# Antibody Fv variants against a Rhynchospora X8 domain-containing protein

The target is an X8 domain-containing protein from Rhynchospora, and the sequence used here may be a single domain of it. The site is mostly helical, with some loop residues.

Target sequence: MAYCNISFVIVLVSFLSGGTTRLINGESVQKTWCVAKPNVSETTLMNNIEFGCSKVNCSPIDQGGSCYEPDNYVAQASVVMNLYYQAAGGGSWDCDFGGTGLITTTDPSYGTCHYV

Starting Fv, heavy chain (HC) and light chain (LC): VH: EVQLLESGGGLVQPGGSLRLSCAASGFTFRYLAMSWVRQAPGKGLEWVSSISRDGLLIYYADSVKGRFTISRDNSKNTLYLQMNSLRAEDTAVYYCARLDLEPVAGRRSIIVWGQGTTVTVSS VL: QAVLTQPASLSASPGASASLTCTLRSGISVGSQSIYWYQQKPGSPPQYLLRYYSDSDKQQGSGVPSRFSGSKDASANAGILLISGLQSEDEADYYCMIDQDYRLVFGGGTKLTVL

Modelled complex:
């Protein structure tokens, strides 16, 4: 006999004037994602993928994965950088990638590719 | 669980050939560089060869250059080492190794080692 | 002439500290290198211990006790693996390694005996 009890802390996020958050219950949480900055070299994007895939499961950008398309380094690197960012706890330093990461409050998901 | 499983080792005469295989699982193989490292009996570790994720950058130790060929098949998650013109000094345990790219300095290292496969070259 | 030189052996008592050196040859500055350390016990593959580039850029291997630490001695052009509070299980071969753009270079290894 099993009961599933789930207790949730509800954090209210407000996007007034560019995503300002309001404090509820003493904590402020705004969902953020990590993506590649514009104009990052192909070599650097490849290195970000290689680094990230040594730390997280990159199956979403592998052939057959939900984020495989478009098959280009900017899209693939962004997915992997965000996978790493979220797995590492979402601190600003987790999106640095040698100065090539950009934190966004806009959900970068597209098509079948849902960023975590 | 990340796993690297080597096979293809055995006993071979000098001048002979062997092909080593390394089956990879538990990670997205096609995005990571790979290496072979060997260890002769009672001796230290010796890097043999490395191959980039796409197979376009390939490097060999001077001791094996021209005789050994590293390759990969990303569709099969498998790394290979074709060893030709084998010599007694090639006798060693051969380890398959995944190369993890570290941040900042852009250096690569081995975090995950295979269990090794033994190659014996003797008359 | 070896790129990385390690003493062949080192002995130390339980509870003491061992300082294992990895000296780079002239022409390669330790300051520009990440130094990687591996432990190998008989019959087993090597295991990753840690990496040291600087106090702000280092990494401990998963499950590796904090009594293992890395540092550098710039005047000796050497990487250092420090093992404090030595235990009998620390008896092993220890290798240092540097990466020269896909070309991995290992030291000759140090056999640590805990007496």
């Amino acid at each position: 006999m099993a009961y599933c009890n789930i207790s949730f802390v509800i954090v209210l996020v407000s996007f007034l004037s560019g995503g300002t958050t309001r404090l509820i219950n003493g904590e402020s949480v705004q969902k953020t994602w990590c993506v590649a900055k514009p104009n990052v070299s192909e070599t650097t994007l490849m290195n970000n993928i290689e680094f990230g895939c040594s730390k997280v499961n990159c199956s979403p950008i592998d052939q057959g994965g939900s984020c495989y398309e478009p098959d280009n380094y900017v899209a693939q690197a962004s997915v992997v950088m965000n996978l790493y960012y979220q797995a590492a706890g979402g601190g600003s330093w987790d999106c640095d990638f040698g100065g090539t990461g950009l934190i966004t409050t806009t959900d970068p998901s597209y098509g079948t590719c849902h960023y975590v | 669980e990340v796993q690297l499983l080597e096979s293809g080792g055995g006993l071979v005469q000098p001048g002979g050939s062997l092909r080593l295989s390394c089956a990879a699982s538990g990670f997205t193989f096609r995005y990571l560089a790979m290496s072979w490292v060997r260890q002769a009996p009672g001796k230290g570790l010796e890097w043999v060869s490395s191959i980039s994720r796409d197979g376009l950058l390939i490097y060999y130790a001077d001791s094996v250059k021209g005789r050994f060929t590293i390759s990969r098949d990303n569709s099969k998650n498998t790394l290979y080492l074709q060893m030709n013109s084998l010599r007694a000094e090639d006798t060693a345990v051969y380890y398959c190794a995944r190369l993890d790219l570290e941040p900042v300095a852009g250096r690569r290292s081995i975090i995950v080692w295979g269990q090794g496969t033994t190659v014996t070259v003797s008359s | 002439q070896a790129v990385l030189t390690q003493p062949a052996s080192l002995s130390a008592s339980p509870g003491a500290s061992a300082s294992l050196t990895c000296t780079l040859r002239s022409g390669i500055s330790v300051g520009s290198q990440s130094i990687y350390w591996y432990q190998q016990k008989p019959g087993s593959p090597p295991q990753y211990l840690l990496r040291y580039y600087s106090d702000s850029d280092k990494q401990q291997g998963s499950g590796v006790p904090s009594r293992f630490s890395g540092s550098k001695d710039a005047s000796a052009n050497a990487g250092i693996l420090l093992i404090s509070g030595l235990q009998s299980e620390d008896e092993a071969d220890y290798y240092c390694m540097i990466d020269q753009d896909y070309r991995l270079v290992f030291g000759g290894g140090t056999k640590l005996t805990v007496l």

Numbering is sequential along each chain and follows no antibody scheme. Binder residues carry a chain label, and unlabeled residues belong to the target. All structures and outcomes here come from computation, not measurement.

In the starting model, CDR-H1 lies against target residues from Ile49 to Asp62, and CDR-H2 touches Met46. CDR-H3 meets Asn47, Glu50, Phe51 and Ser54. Each mutant is made from, and compared with, the parent sequence, meaning the best design up to that point.

## 1. HC Pro103Ile

HC Pro103Ile, in CDR-H3, outperforms the starting design in silico and is carried forward. Proline rests against Phe51 alone, whereas isoleucine also reaches Asn47 and Asn48. The branched hydrophobic side chain probably covers this helical surface more fully.

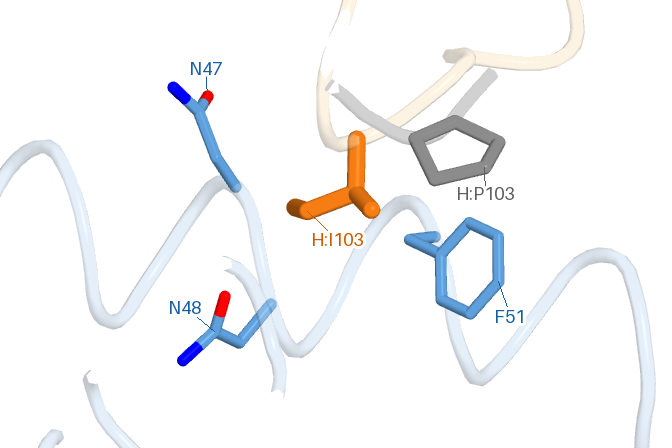
HC Pro103Ile, with the old side chain in gray, the new one in orange, and target Asn47, Asn48 and Phe51 in blue. These views use one predicted model apiece and draw its polar contacts as dashes; the description keeps to bonds found in a majority of the models.

## 2. HC Ala33Lys

The CDR-H1 replacement HC Ala33Lys ranks worse than the parent sequence and is dropped. Alanine only grazes Glu50, while lysine lies against it and forms a salt bridge. However, the pose shifts: HC Thr28 leaves Cys58 and Asp62, and HC Tyr31 trades Ile49 for contacts with Asn57 and Cys58. Making room for the long side chain seems to cost more than the charge pair returns.

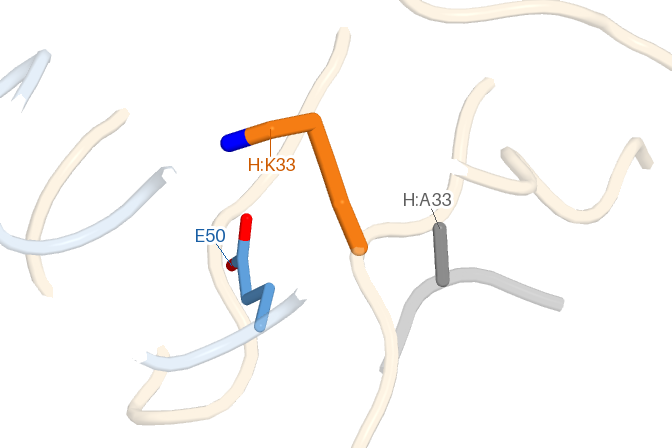
HC Ala33Lys beside target Glu50.

## 3. HC Asp100Thr

HC Asp100Thr, in CDR-H3, is computed to be strongly unfavorable and is not kept. Aspartate sits against Ser54, which threonine hardly reaches. The binder also moves, losing the contact of HC Thr28 with Cys58 and the hydrogen bond from HC Tyr31 to the Ile61 backbone. A neutral, beta-branched residue may seat the loop less well.

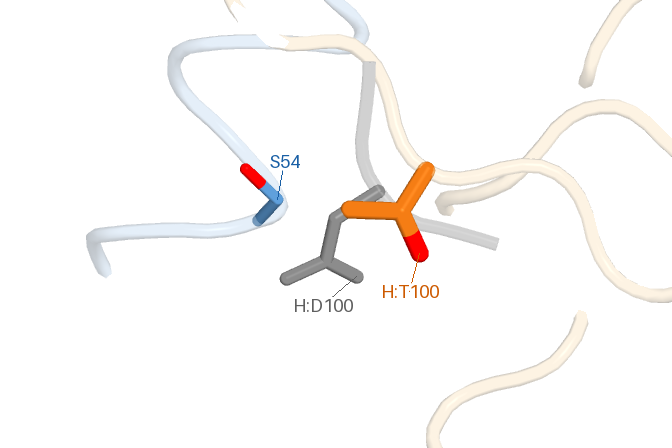
HC Asp100Thr beside target Ser54.

## 4. HC Thr28Ser

With HC Thr28Ser in CDR-H1, the mutant ranks better and becomes the parent sequence. Threonine leans on Cys58 and Asp62, while serine instead forms a hydrogen bond to Asp62. Both carry a hydroxyl, but without the neighboring methyl group it may turn more freely toward the acidic residue.

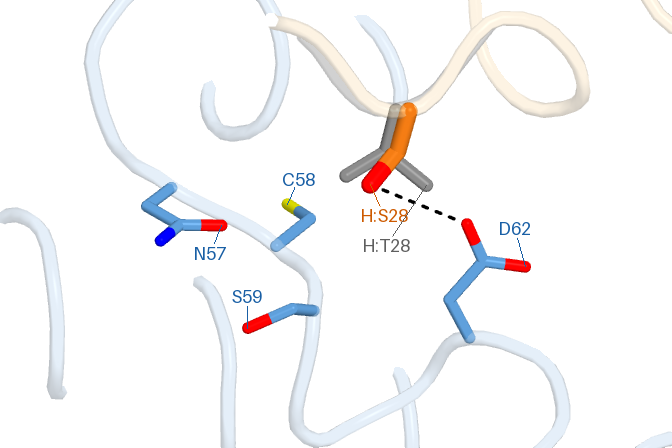
HC Thr28Ser with target Asn57, Cys58, Ser59 and Asp62.

## 5. HC Val104Pro

HC Val104Pro is expected to help, and it joins HC Thr28Ser/Pro103Ile in the parent sequence. Neither residue at this CDR-H3 position makes lasting contact with the target, but the adjacent HC Ile103 gains Phe97 and gives up Asn48. Proline restricts the backbone, so the benefit may come from a loop shape that directs the isoleucine toward aromatic partners.

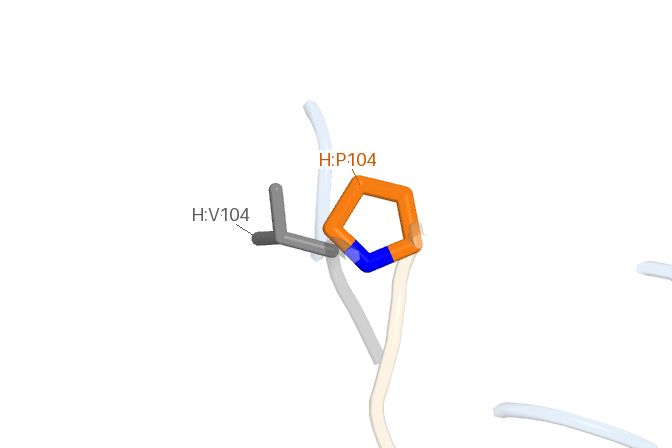
HC Val104Pro, with no target residue near enough to be drawn.

## 6. HC Asp100Leu

HC Asp100Leu underperforms in silico by a wide margin, so aspartate stays. Leucine keeps the contact with Ser54 and extends to Lys55. Elsewhere, HC Arg30 loses its salt bridge with Asp62, HC Arg53 its hydrogen bond to the Met46 backbone, and HC Arg98 its packing against Ser54. Since threonine also fares poorly, the charge or compact polar shape of aspartate probably matters more than added nonpolar contact.

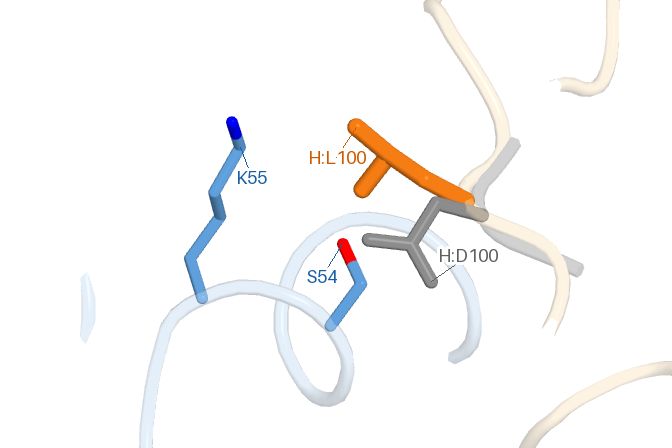
HC Asp100Leu with target Ser54 and Lys55.

## 7. HC Leu101Val

Shortening a CDR-H3 side chain through HC Leu101Val is expected to hurt, and the parent sequence stands. Valine still meets Asn47 and Glu50 and adds Phe51. New hydrogen bonds link HC Tyr31 to Asp62 and HC Arg108 to Asn47, but those from HC Ser28 to Asp62 and HC Tyr31 to Gln76 disappear, and HC Leu32 leaves Glu50. The longer leucine may maintain a spacing that suits CDR-H1.

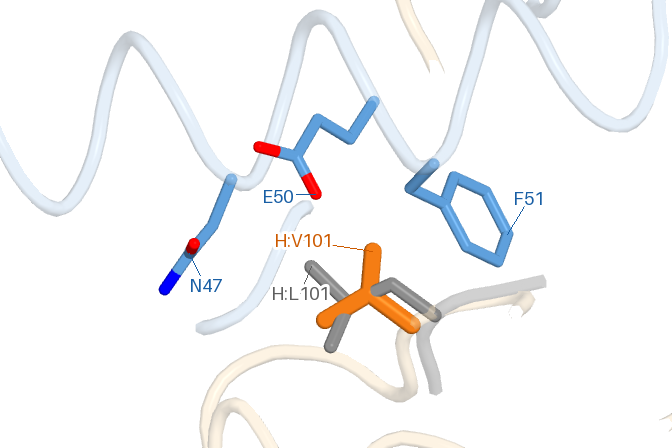
HC Leu101Val with target Asn47, Glu50 and Phe51.

## 8. HC Arg30Tyr

The mutant carrying HC Arg30Tyr in CDR-H1 ranks worse and is set aside. Arginine lies along Asp62 and forms a salt bridge with it, whereas tyrosine finds no stable partner. The hydrogen bonds from HC Tyr31 to Gln76 and from HC Arg53 to the Met46 backbone also go. An uncharged ring is apparently a poor substitute for a flexible cation beside this acidic loop residue.

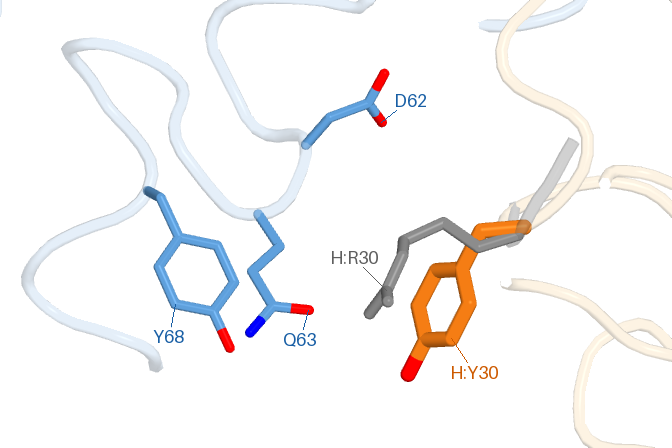
HC Arg30Tyr with target Asp62, Gln63 and Tyr68.

## 9. HC Ser28Gly

HC Ser28Gly ranks far worse, and serine is retained. Glycine has no hydroxyl to offer Asp62 and makes no persistent target contact. HC Arg30 gains a hydrogen bond to the Ile61 backbone, but HC Tyr31 loses its bond to Gln76 and HC Leu32 comes away from Cys53. This suggests that serine is useful for its hydroxyl as well as its small size. Glycine may also loosen the loop.

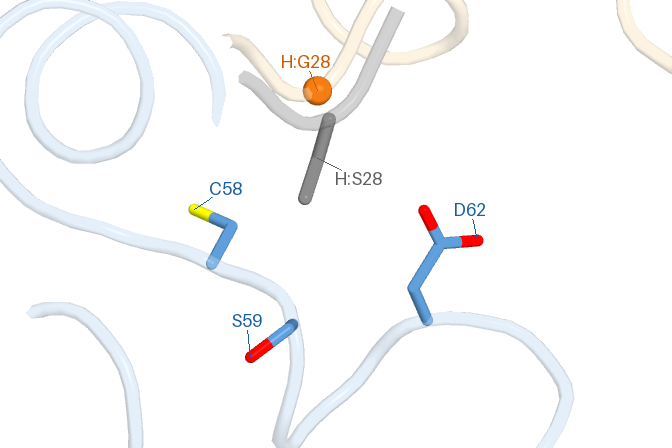
HC Ser28Gly with target Cys58, Ser59 and Asp62.

## 10. HC Arg30Ser

HC Arg30Ser is expected to hurt greatly and is not adopted. Serine only brushes Asp62 and cannot replace the salt bridge. The pose changes, and the hydrogen bonds from HC Tyr31 to Gln76 and HC Arg53 to the Met46 backbone are lost. Although serine serves well at HC position 28, engaging Asp62 from here seems to require length and positive charge.

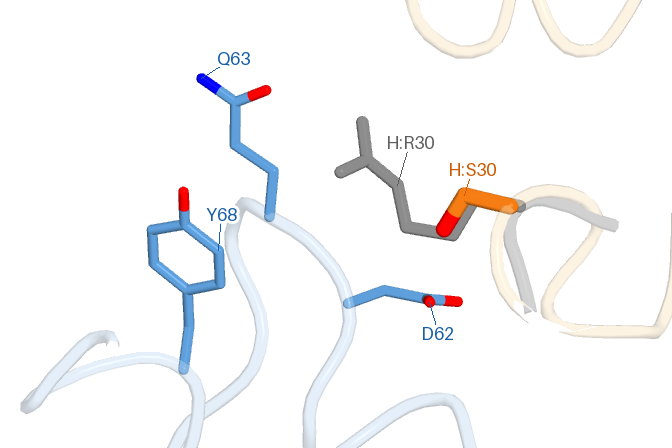
HC Arg30Ser near target Asp62, Gln63 and Tyr68.

## 11. HC Ile103Phe

The aromatic replacement HC Ile103Phe is computed to be unfavorable, leaving the parent sequence unchanged. Isoleucine touches Asn47, Phe51 and Phe97, but the larger phenylalanine keeps only Phe51. HC Arg53 exchanges its hydrogen bond to the Met46 backbone for a salt bridge with Glu50, and HC Arg98 no longer packs against Ser54. A flat, rigid ring probably fits this patch less well than a branched aliphatic group.

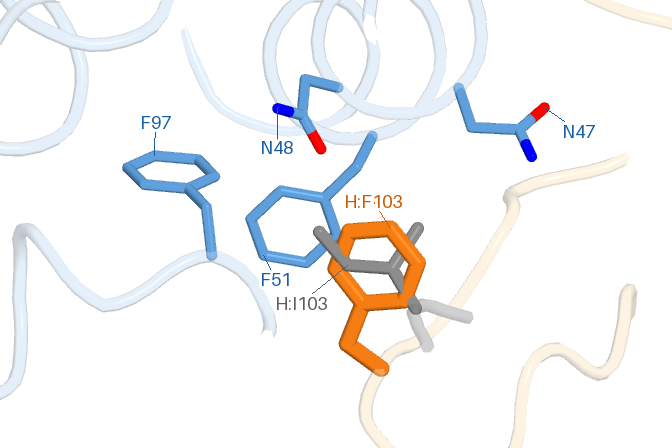
HC Ile103Phe with target Asn47, Asn48, Phe51 and Phe97.

## 12. HC Leu32Val

In CDR-H1, HC Leu32Val heavily underperforms in silico and is discarded. Leucine spans Glu50, Cys53 and Ser54 on the target helix. Valine, one carbon shorter, retains just a glancing contact with Glu50. The hydrogen bonds from HC Tyr31 to Gln76 and HC Arg53 to the Met46 backbone vanish too, suggesting that the reach of leucine helps seat the surrounding loops.

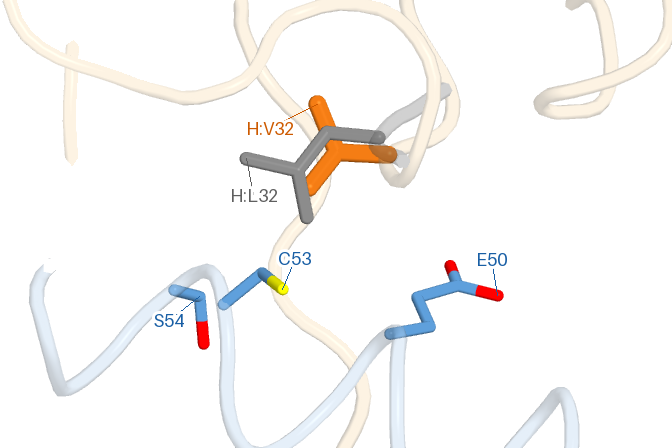
HC Leu32Val with target Glu50, Cys53 and Ser54.

## 13. HC Ser28Thr

Restoring the starting residue with HC Ser28Thr ranks far worse, so serine remains. Threonine touches Asp62 without forming the hydrogen bond, and HC Tyr31 loses its bond to Gln76. The direction agrees with mutant 4, now with HC Pro104 present, and supports the idea that the extra methyl group hinders placement of the hydroxyl.

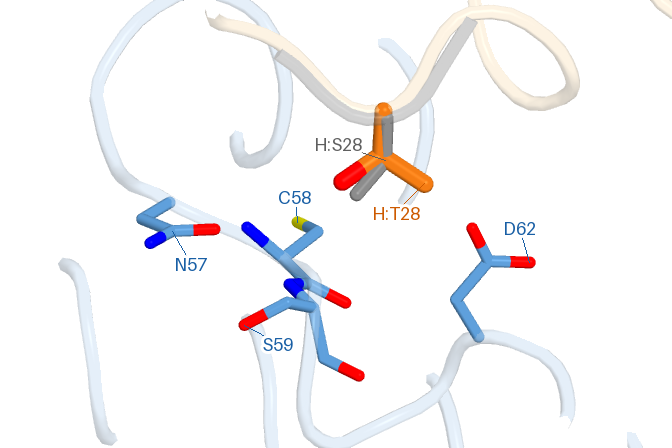
HC Ser28Thr near target Asn57, Cys58, Ser59 and Asp62.

## 14. HC Arg30Asn

HC Arg30Asn is computed to be highly unfavorable and is not carried forward. The short, neutral amide scarcely meets Asp62, and the salt bridge is gone. HC Ser28 also loses its hydrogen bond to Asp62, while HC Tyr31 picks up Cys58 but releases Gln76. As with tyrosine and serine, the ability to form hydrogen bonds does not appear to make up for the charge and reach of arginine.

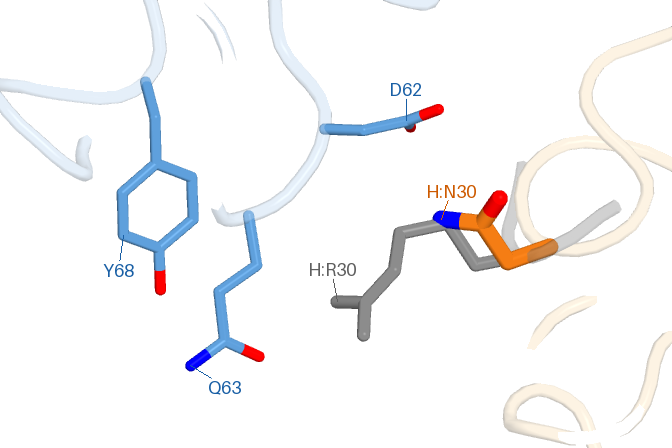
HC Arg30Asn alongside target Asp62, Gln63 and Tyr68.

## 15. HC Arg53Lys

The CDR-H2 replacement HC Arg53Lys ranks about level with the parent sequence, which keeps arginine. Both side chains rest on Met46. Arginine also forms a hydrogen bond to its backbone, whereas lysine forms a salt bridge with Glu50. One polar interaction may roughly compensate for the other.

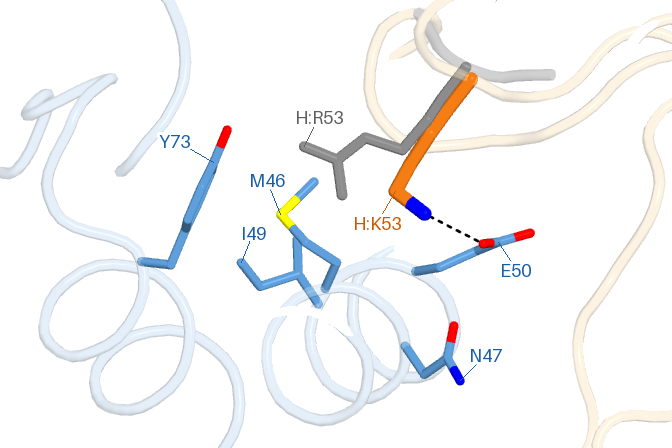
HC Arg53Lys with target Met46, Asn47, Ile49, Glu50 and Tyr73.

## 16. HC Arg108Phe

HC Arg108Phe, in CDR-H3, is computed to be roughly neutral and is not taken up. The salt bridge with Glu50 is lost, and phenylalanine only skims that residue. The backbone of HC Ala33 gains a hydrogen bond to Glu50, which may offset the loss. Alternatively, this salt bridge may contribute little in the first place.

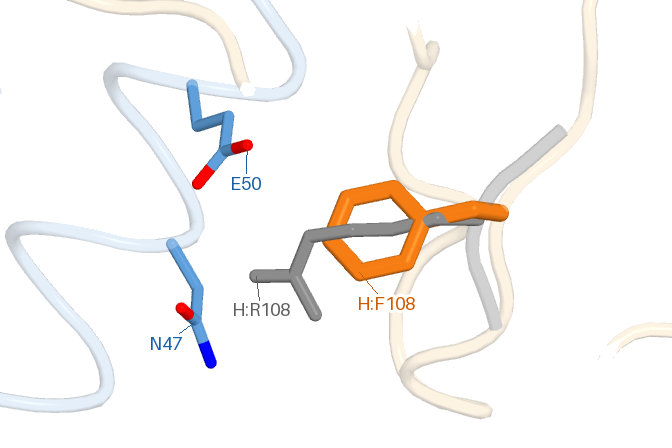
HC Arg108Phe with target Asn47 and Glu50.

## The best-ranked design

The best design of the series is mutant 5, which carries HC Thr28Ser/Pro103Ile/Val104Pro and an unchanged LC. It ranks far better than the start, and its interface is predicted with confidence.

Final sequence: VH: EVQLLESGGGLVQPGGSLRLSCAASGFSFRYLAMSWVRQAPGKGLEWVSSISRDGLLIYYADSVKGRFTISRDNSKNTLYLQMNSLRAEDTAVYYCARLDLEIPAGRRSIIVWGQGTTVTVSS VL: QAVLTQPASLSASPGASASLTCTLRSGISVGSQSIYWYQQKPGSPPQYLLRYYSDSDKQQGSGVPSRFSGSKDASANAGILLISGLQSEDEADYYCMIDQDYRLVFGGGTKLTVL

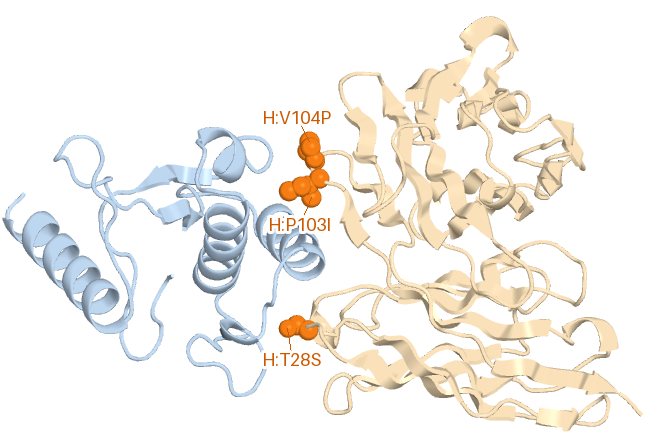
The whole final complex, with the target in pale blue, the binder in pale orange and the side chains of HC Thr28Ser/Pro103Ile/Val104Pro as orange spheres.

## What this target wants from a binder

The HC carries the modelled interface. Around Asp62, the predictions favor a small hydroxyl donor at HC Ser28 and a long cation at HC Arg30. HC Tyr31 lies against Ile49, Cys53 and Ile61, with hydrogen bonds to the Ile61 backbone and Gln76. Many lower-ranked mutants lose the Gln76 bond, although no replacement tests the tyrosine directly.

Along the helix, the predictions favor aliphatic side chains with enough reach: HC Leu32 over Glu50, Cys53 and Ser54, HC Leu101 over Asn47 and Glu50, and HC Ile103 against Asn47, Phe51 and Phe97. HC Pro104 probably helps by shaping the loop. Beside Ser54, HC Asp100 is strongly preferred to threonine or leucine, and the untested HC Arg98 bonds to the target backbone. There is more latitude at HC Arg53, which tolerates lysine, and HC Arg108, which tolerates phenylalanine.

The predictions argue against glycine or threonine at HC position 28, removing the charge at HC positions 30 or 100, shortening either leucine, and placing phenylalanine at HC position 103 or lysine at HC position 33. They favor keeping the CDR-H1 contacts intact over adding a local contact that disturbs them.